Scientist: How does a nanobody grip a surface where greasy isoleucines lie among lysines and acidic side chains? That is the problem at this site on the uL15/eL18 domain-containing ribosomal protein from Candidatus Pacearchaeota.

The target sequence is MNKVKIERKLRRKTDPSLVSTIITSKKNPAWIKISHIISGPRRRKIALNLDEISAQCKDGESVLVPGKVLGTGNLDKKLKIVALHFSESAREKLKKSKIEMLHIDEEMKKNPHAKDIKILTERK

The starting nanobody is QVQLVESGGGLVQAGGSLRLSCAASERTLSIYSMGWFRQAPGKEREFVAAIDLILGRTDYADSVKGRFTISRDNNKNTISLQMNSLKPEDTAVYYCAASSWLQPRRSESDYKHWGQGTQVTVSS

Modelled complex:
Amino acid sequence: MNKVKIERKLRRKTDPSLVSTIITSKKNPAWIKISHIISGPRRRKIALNLDEISAQCKDGESVLVPGKVLGTGNLDKKLKIVALHFSESAREKLKKSKIEMLHIDEEMKKNPHAKDIKILTERK
Amino acid sequence: QVQLVESGGGLVQAGGSLRLSCAASERTLSIYSMGWFRQAPGKEREFVAAIDLILGRTDYADSVKGRFTISRDNNKNTISLQMNSLKPEDTAVYYCAASSWLQPRRSESDYKHWGQGTQVTVSS
Repeated sequence: MNKVKIERKLRRKTDPSLVSTIITSKKNPAWIKISHIISGPRRRKIALNLDEISAQCKDGESVLVPGKVLGTGNLDKKLKIVALHFSESAREKLKKSKIEMLHIDEEMKKNPHAKDIKILTERK
Repeated sequence: QVQLVESGGGLVQAGGSLRLSCAASERTLSIYSMGWFRQAPGKEREFVAAIDLILGRTDYADSVKGRFTISRDNNKNTISLQMNSLKPEDTAVYYCAASSWLQPRRSESDYKHWGQGTQVTVSS
């Protein structure tokens, strides 16, 4: 049994930035569901590559990944992507394509009522 | 994976009422709003009503506003459509749909999960 590994995961569960995001989103009724996802273990399972995001989206959409965005593949649609974390390769590709990237905190400030946001959690 | 099951359709005389229900087999990370669409013979499927599952915000097609009421049961992953003052023009197959958007959506292309439909027939 790998008890030490489980305990390390529990002790490393919270990053100060993530805790702040969870607290802020929990206080906002429109964002409470996102707060529940990112406060639990499901956020670690949510990691989407650019091609998976592209397959699920249309031009002009705002999409939120309550987890990580990774850099495999390409994204040729004009999107706004909101996430907790963007890998270095994802950031580089999205910058080259001039695709807007936001942290969840930034989006909550700009969009407190969560309008026109589609949530992506599943691979395609 | 997500299955939507409609119930409550049938035959009713003009001026009467029906209540449709739709249950989702599970509330996954991909369902944040639900709605009803309908399709009469020879016509395109059209929006009827939608509700978000977070705040309960609603939206209605003009043709049903004031006569139909969409509601949700947060504990049972169900929505209902109370249809009053029914007219022959309301005759159609009614479909339940579910979406990953955080607010009600009118476009059928925003809904990824669909029920099999239930027939509503309003006789004069």

Colleague: Every structure and binding outcome here is computed, with no measurement behind it. Numbering runs sequentially along each chain. Each variant is compared with the parent, the best design so far.

Scientist: The binder's W101, in CDR3, packs on target E61, D116, I117 and K118. Could W101→I boost binding?

Colleague: No, predicted binding falls sharply, and no reliable pose emerges. Isoleucine probably cannot cover what the broad indole ring does.

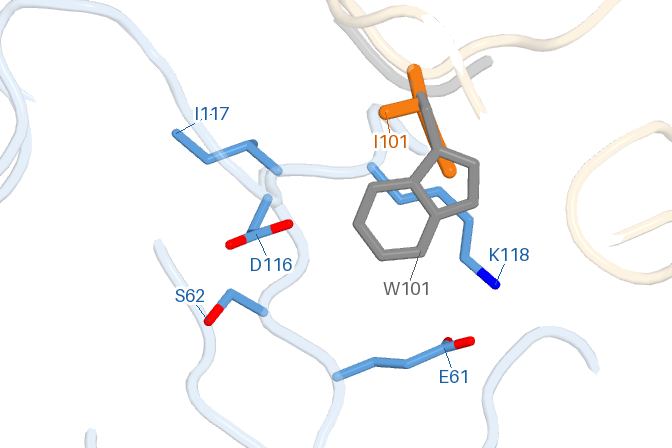
W101→I on the parent's pose near target E61 and D116 to K118, with the old side chain gray, the new orange and target residues blue. In every panel, a dashed line is a polar contact in that particular model; only those that persist from model to model count as bonds in the text.

Scientist: What follows from W101→F with Q103→W? The binder's Q103 packs on target K115 and D116 and hydrogen-bonds to D116.

Colleague: Predicted binding becomes far weaker, with no dependable pose. The smaller ring or the lost hydrogen bonds could be responsible.

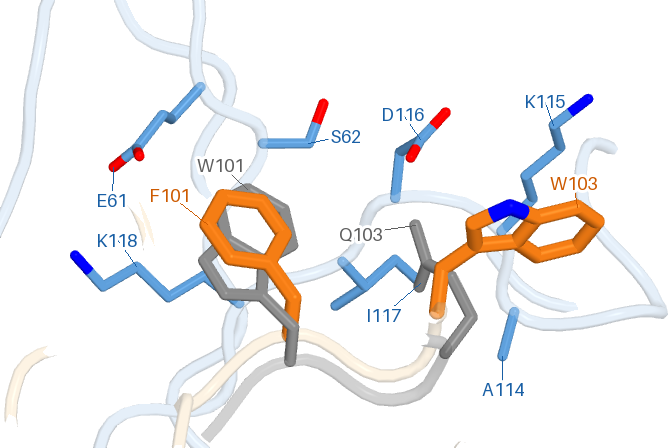
W101→F and Q103→W near target E61, K115, D116 and K118.

Scientist: In CDR1, T28 grazes target E122, while CDR3's S100 hydrogen-bonds to the backbone of target I119. Is T28→V with S100→T better, worse or the same?

Colleague: Worse, by prediction, and the pose is uncertain. Threonine's branch might crowd the backbone pairing, though either swap could matter.

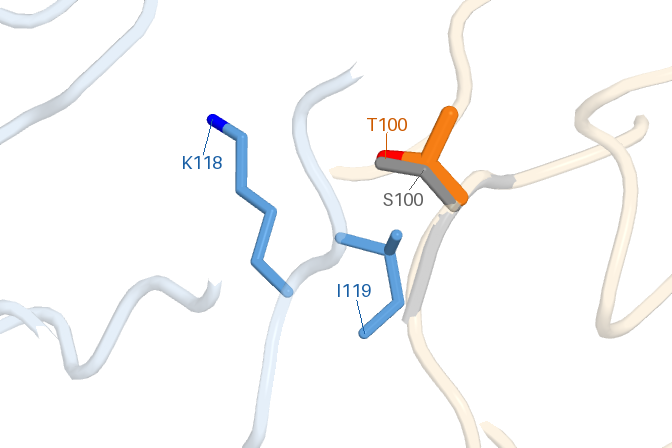
S100→T beside target K118 and I119.

Scientist: The binder's S30 only brushes target T121 and E122. With S30→K alone, would binding stay the same?

Colleague: No, it is predicted to increase, making this the parent. K30 packs on E122 and forms a salt bridge with it, and binder L29 gains a backbone hydrogen bond to T121. The longer reach plausibly helps.

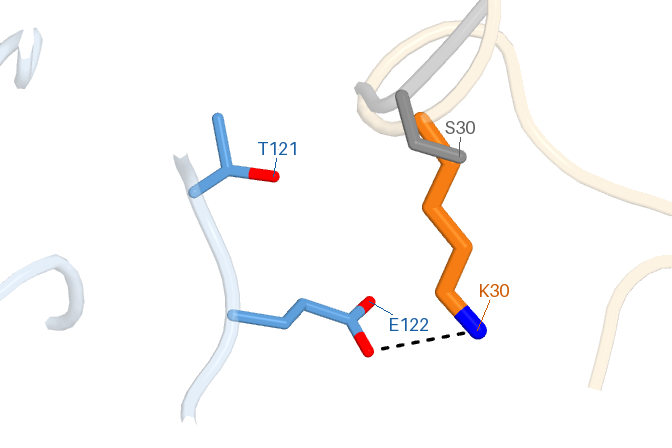
S30→K beside target T121 and E122.

Scientist: What is the impact of Y32→F with S100→R? The binder's Y32 lies against target K33, I37 and I119, and S100 pairs with that last residue's backbone.

Colleague: Predicted binding strengthens, and both swaps carry forward. F32 keeps those contacts. R100 retains the backbone pairing and hydrogen-bonds to target Q56, despite the like charge of target K118 nearby. Binder K112 also bonds to the backbone of target K124. The added bonds may help, but neither swap is isolated.

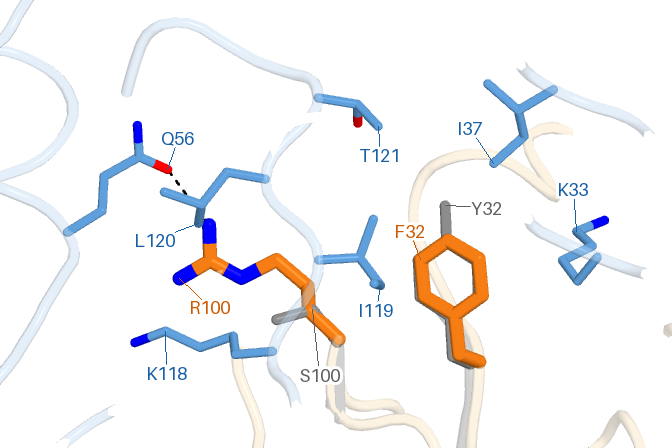
Y32→F and S100→R among target K33, I37, Q56, K118 and I119.

Scientist: Would you expect weaker binding from K30→R with W101→T, changing the salt bridge to target E122 and the ring on target K118?

Colleague: Yes, it is predicted to be far weaker, with no convincing pose. Arginine keeps the charge, so I suspect the missing tryptophan.

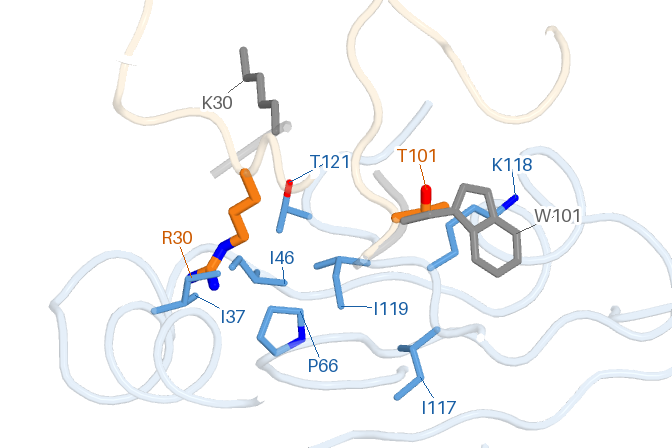
K30→R and W101→T on the parent's pose, with target I117, K118 and T121.

Scientist: In CDR2, I54 rests on target A30 and K33, and CDR3's Q103 still bonds to target D116. Could I54→V with Q103→Y improve binding?

Colleague: No, the pair is predicted to reduce binding greatly. Without a trustworthy pose, I cannot apportion the loss.

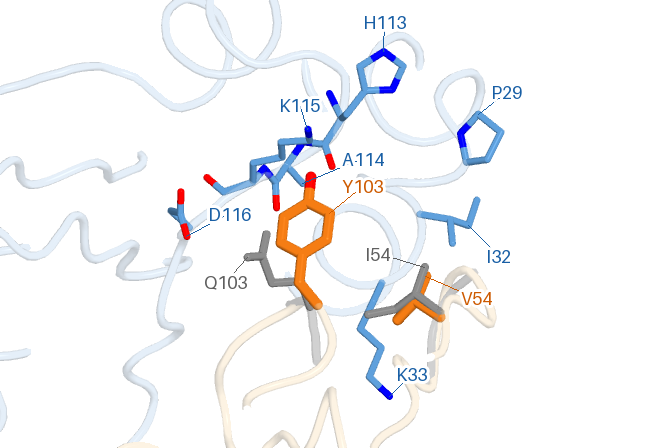
I54→V and Q103→Y on the parent's pose, near target K33, K115 and D116.

Scientist: The binder's T28 now grazes target K33, and R100 bonds to target Q56 and I119. What do T28→H and R100→E do?

Colleague: Predicted binding becomes much weaker. H28 finds no steady contact, and E100 keeps only the backbone pairing. Binder F32 loses target I37, and binder K112 its bond to target K124. Losing arginine's reach to Q56 may outweigh relieving the repulsion with target K118.

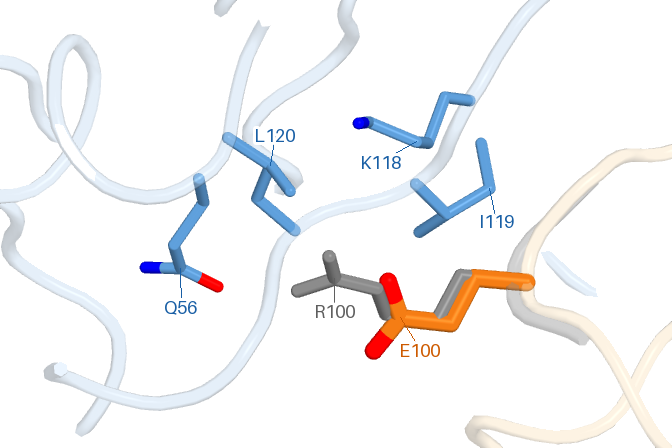
R100→E near target Q56, K118 and I119.

Scientist: How does I54→T with Q103→Y and S107→R compare? Binder I54 touches target A30 and K33, Q103 touches target K115 and D116, and S107 has no steady partner.

Colleague: Better in the prediction, so this becomes the parent. T54 keeps its packing, Y103 lies on K115 without the D116 bonds, and R107 has no steady partner either. Binder L102 gains packing on target I34 and A114, while binder K112 loses its bond. Tyrosine at 103 is apparently acceptable, but the contacts don't explain why this combination fares so differently from the valine one.

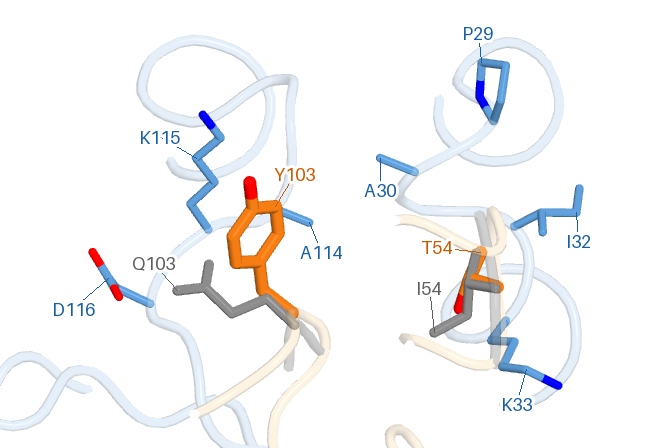
I54→T and Q103→Y near target A30, K33, K115 and D116.

Scientist: The binder's L53 skims target K33, and W101 still covers target E61 and D116 to K118. Would L53→W with W101→K leave binding unchanged?

Colleague: No, it is predicted to drop steeply, leaving no credible pose. A flexible lysine probably replaces the flat ring poorly, though bulk at 53 could also hurt.

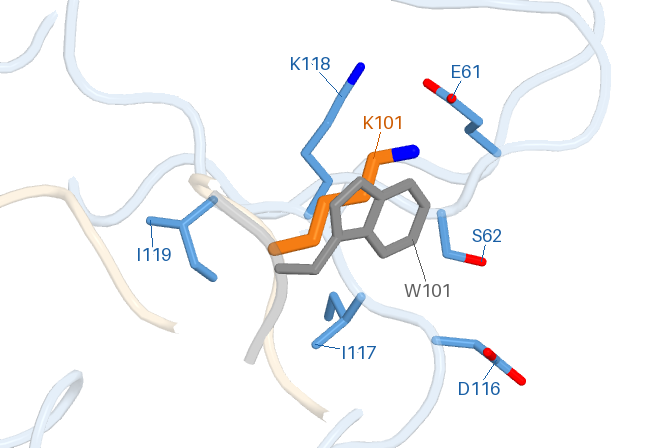
W101→K on the parent's pose, near target E61, D116 and K118.

Scientist: What is the effect of K30→E with L102→V? Binder K30 salt-bridges target E122. L102 packs on target I34, A114, I117 and I119, pairing backbones with I117.

Colleague: Predicted binding increases, and both swaps are kept. E30 still packs on E122, despite their like charges, and V102 loses only I34. Binder I31 gains a backbone hydrogen bond to target K33, while binder L29 loses its bond to target T121. The contacts don't readily explain the gain, but the salt bridge seems dispensable.

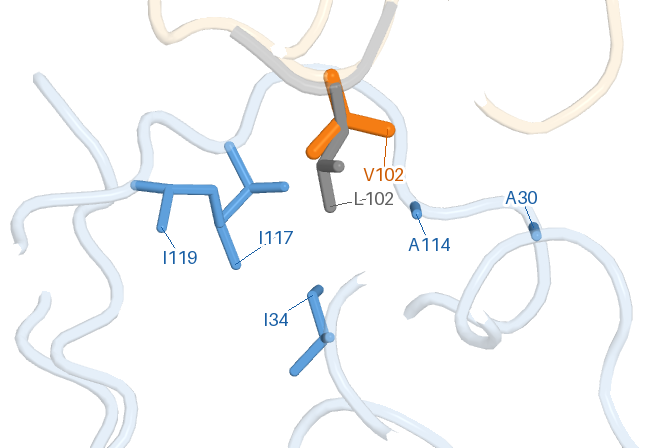
L102→V among target I34, A114, I117 and I119.

Scientist: Would you anticipate poorer binding from F32→L with W101→Y? Binder F32 touches target K33, I37 and I119, and W101 spans target E61 and D116 to K118.

Colleague: Yes, much poorer binding is expected. L32 misses I37, and Y101 trades packing on E61 for a hydrogen bond. Binder I31 loses its bond, although binder E30 gains packing and hydrogen bonds at target T121. New polar contacts apparently don't repay the lost packing.

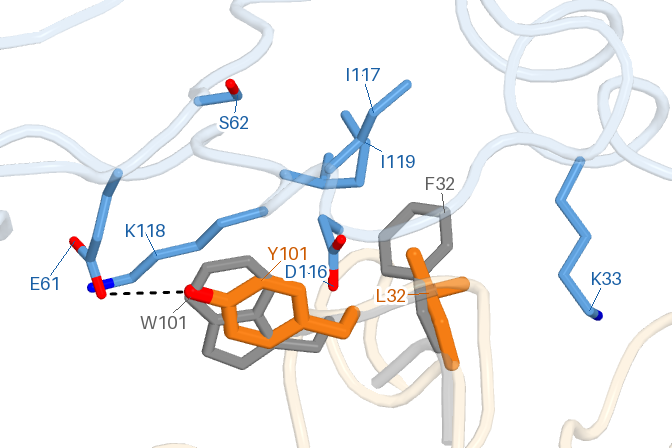
F32→L and W101→Y near target K33, E61, K118 and I119.

Scientist: Binder L29 packs on target I37, R42 and T121, and V102 on target A114, I117 and I119. Could L29→F with V102→L boost binding?

Colleague: No, predicted binding stays about level, so the parent stands. F29 exchanges packing on T121 for a backbone hydrogen bond, L102 regains target I34, and binder I31 loses its bond. These changes may cancel.

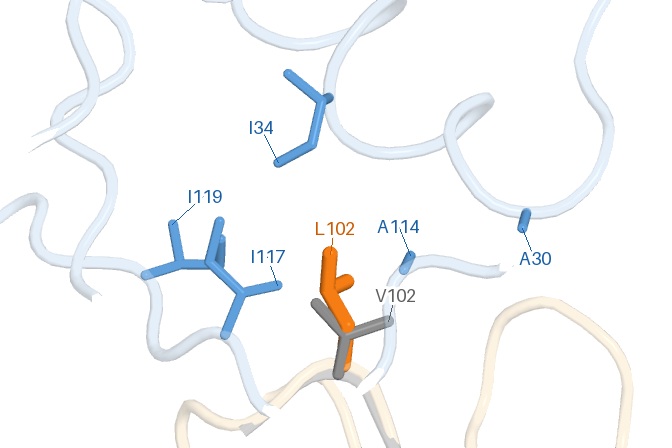
V102→L among target I34, A114, I117 and I119.

Scientist: What comes of F32→L, T54→F and W101→N together? They alter the packing on target I37, A30 and K118, respectively.

Colleague: Predicted binding is far weaker, with no settled pose. Removing the rings at 32 and 101 is a plausible cause, and phenylalanine may crowd position 54.

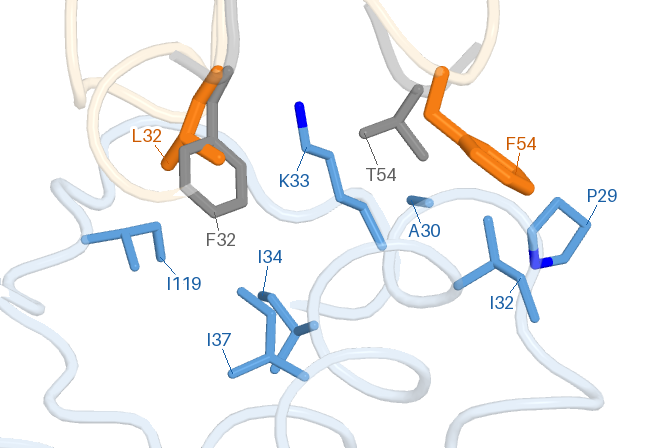
F32→L and T54→F on the parent's pose, near target A30, K33 and I37.

Scientist: And is F32→L alone, replacing the ring against target K33, I37 and I119, better, worse or the same?

Colleague: Worse, as modelled. L32 again misses I37 and binder I31 loses its bond, despite binder E30 engaging target T121. Leucine probably lacks the ring's reach. The loss is smaller than with W101→Y added, suggesting that tyrosine carries its own cost.

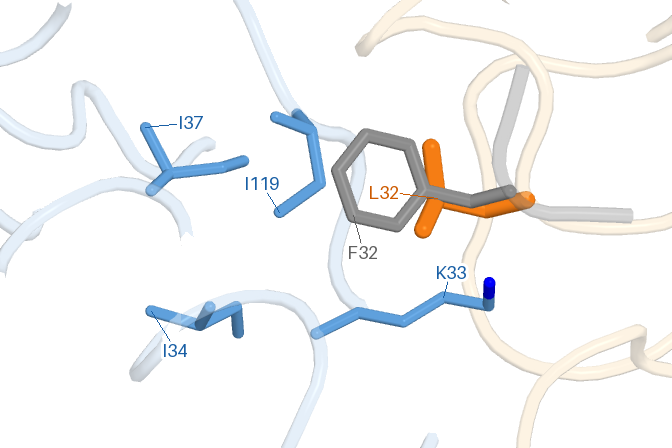
F32→L beside target K33, I37 and I119.

Scientist: Would binding hold with F32→L and W101→R, replacing the rings on target I37 and on target E61 and D116?

Colleague: No, it is predicted to decrease greatly, and no pose is reliable. Even beside those acids, arginine seems a poor substitute for indole.

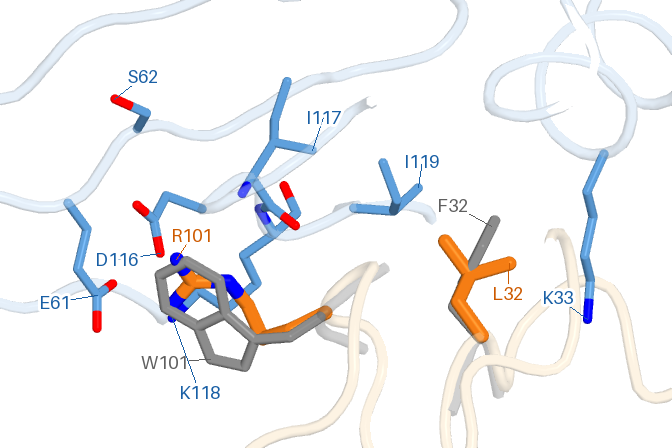
F32→L and W101→R on the parent's pose, near target K33, E61 and D116.

Scientist: Which design comes out best overall?

Colleague: The one carrying S30→E, Y32→F, I54→T, S100→R, L102→V, Q103→Y and S107→R. Its predicted interface is confident and far better than the starting one.

Its sequence is QVQLVESGGGLVQAGGSLRLSCAASERTLEIFSMGWFRQAPGKEREFVAAIDLTLGRTDYADSVKGRFTISRDNNKNTISLQMNSLKPEDTAVYYCAASRWVYPRRRESDYKHWGQGTQVTVSS

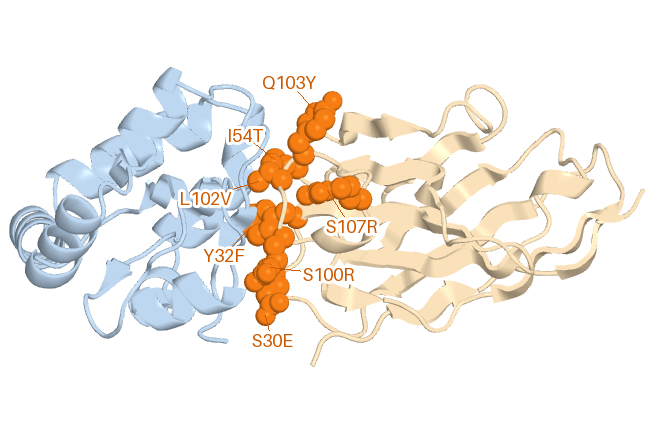
The final complex, with the target pale blue, the binder pale orange and changed side chains as orange spheres.

Scientist: So what does this target want from a binder?

Colleague: The predictions favor backbone pairing from binder positions 100 and 102 to target I119 and I117, with tryptophan at 101 between them. They favor an aromatic ring at 32 reaching target I37, and hydrophobic side chains at 29 and 102. Arginine at 100, threonine at 54 and tyrosine at 103 suit the site, though each arrived with other swaps. At 30, reaching target E122 seems to matter more than charge. The predictions argue against replacing W101, shrinking 32 to leucine or choosing side chains by charge matching alone.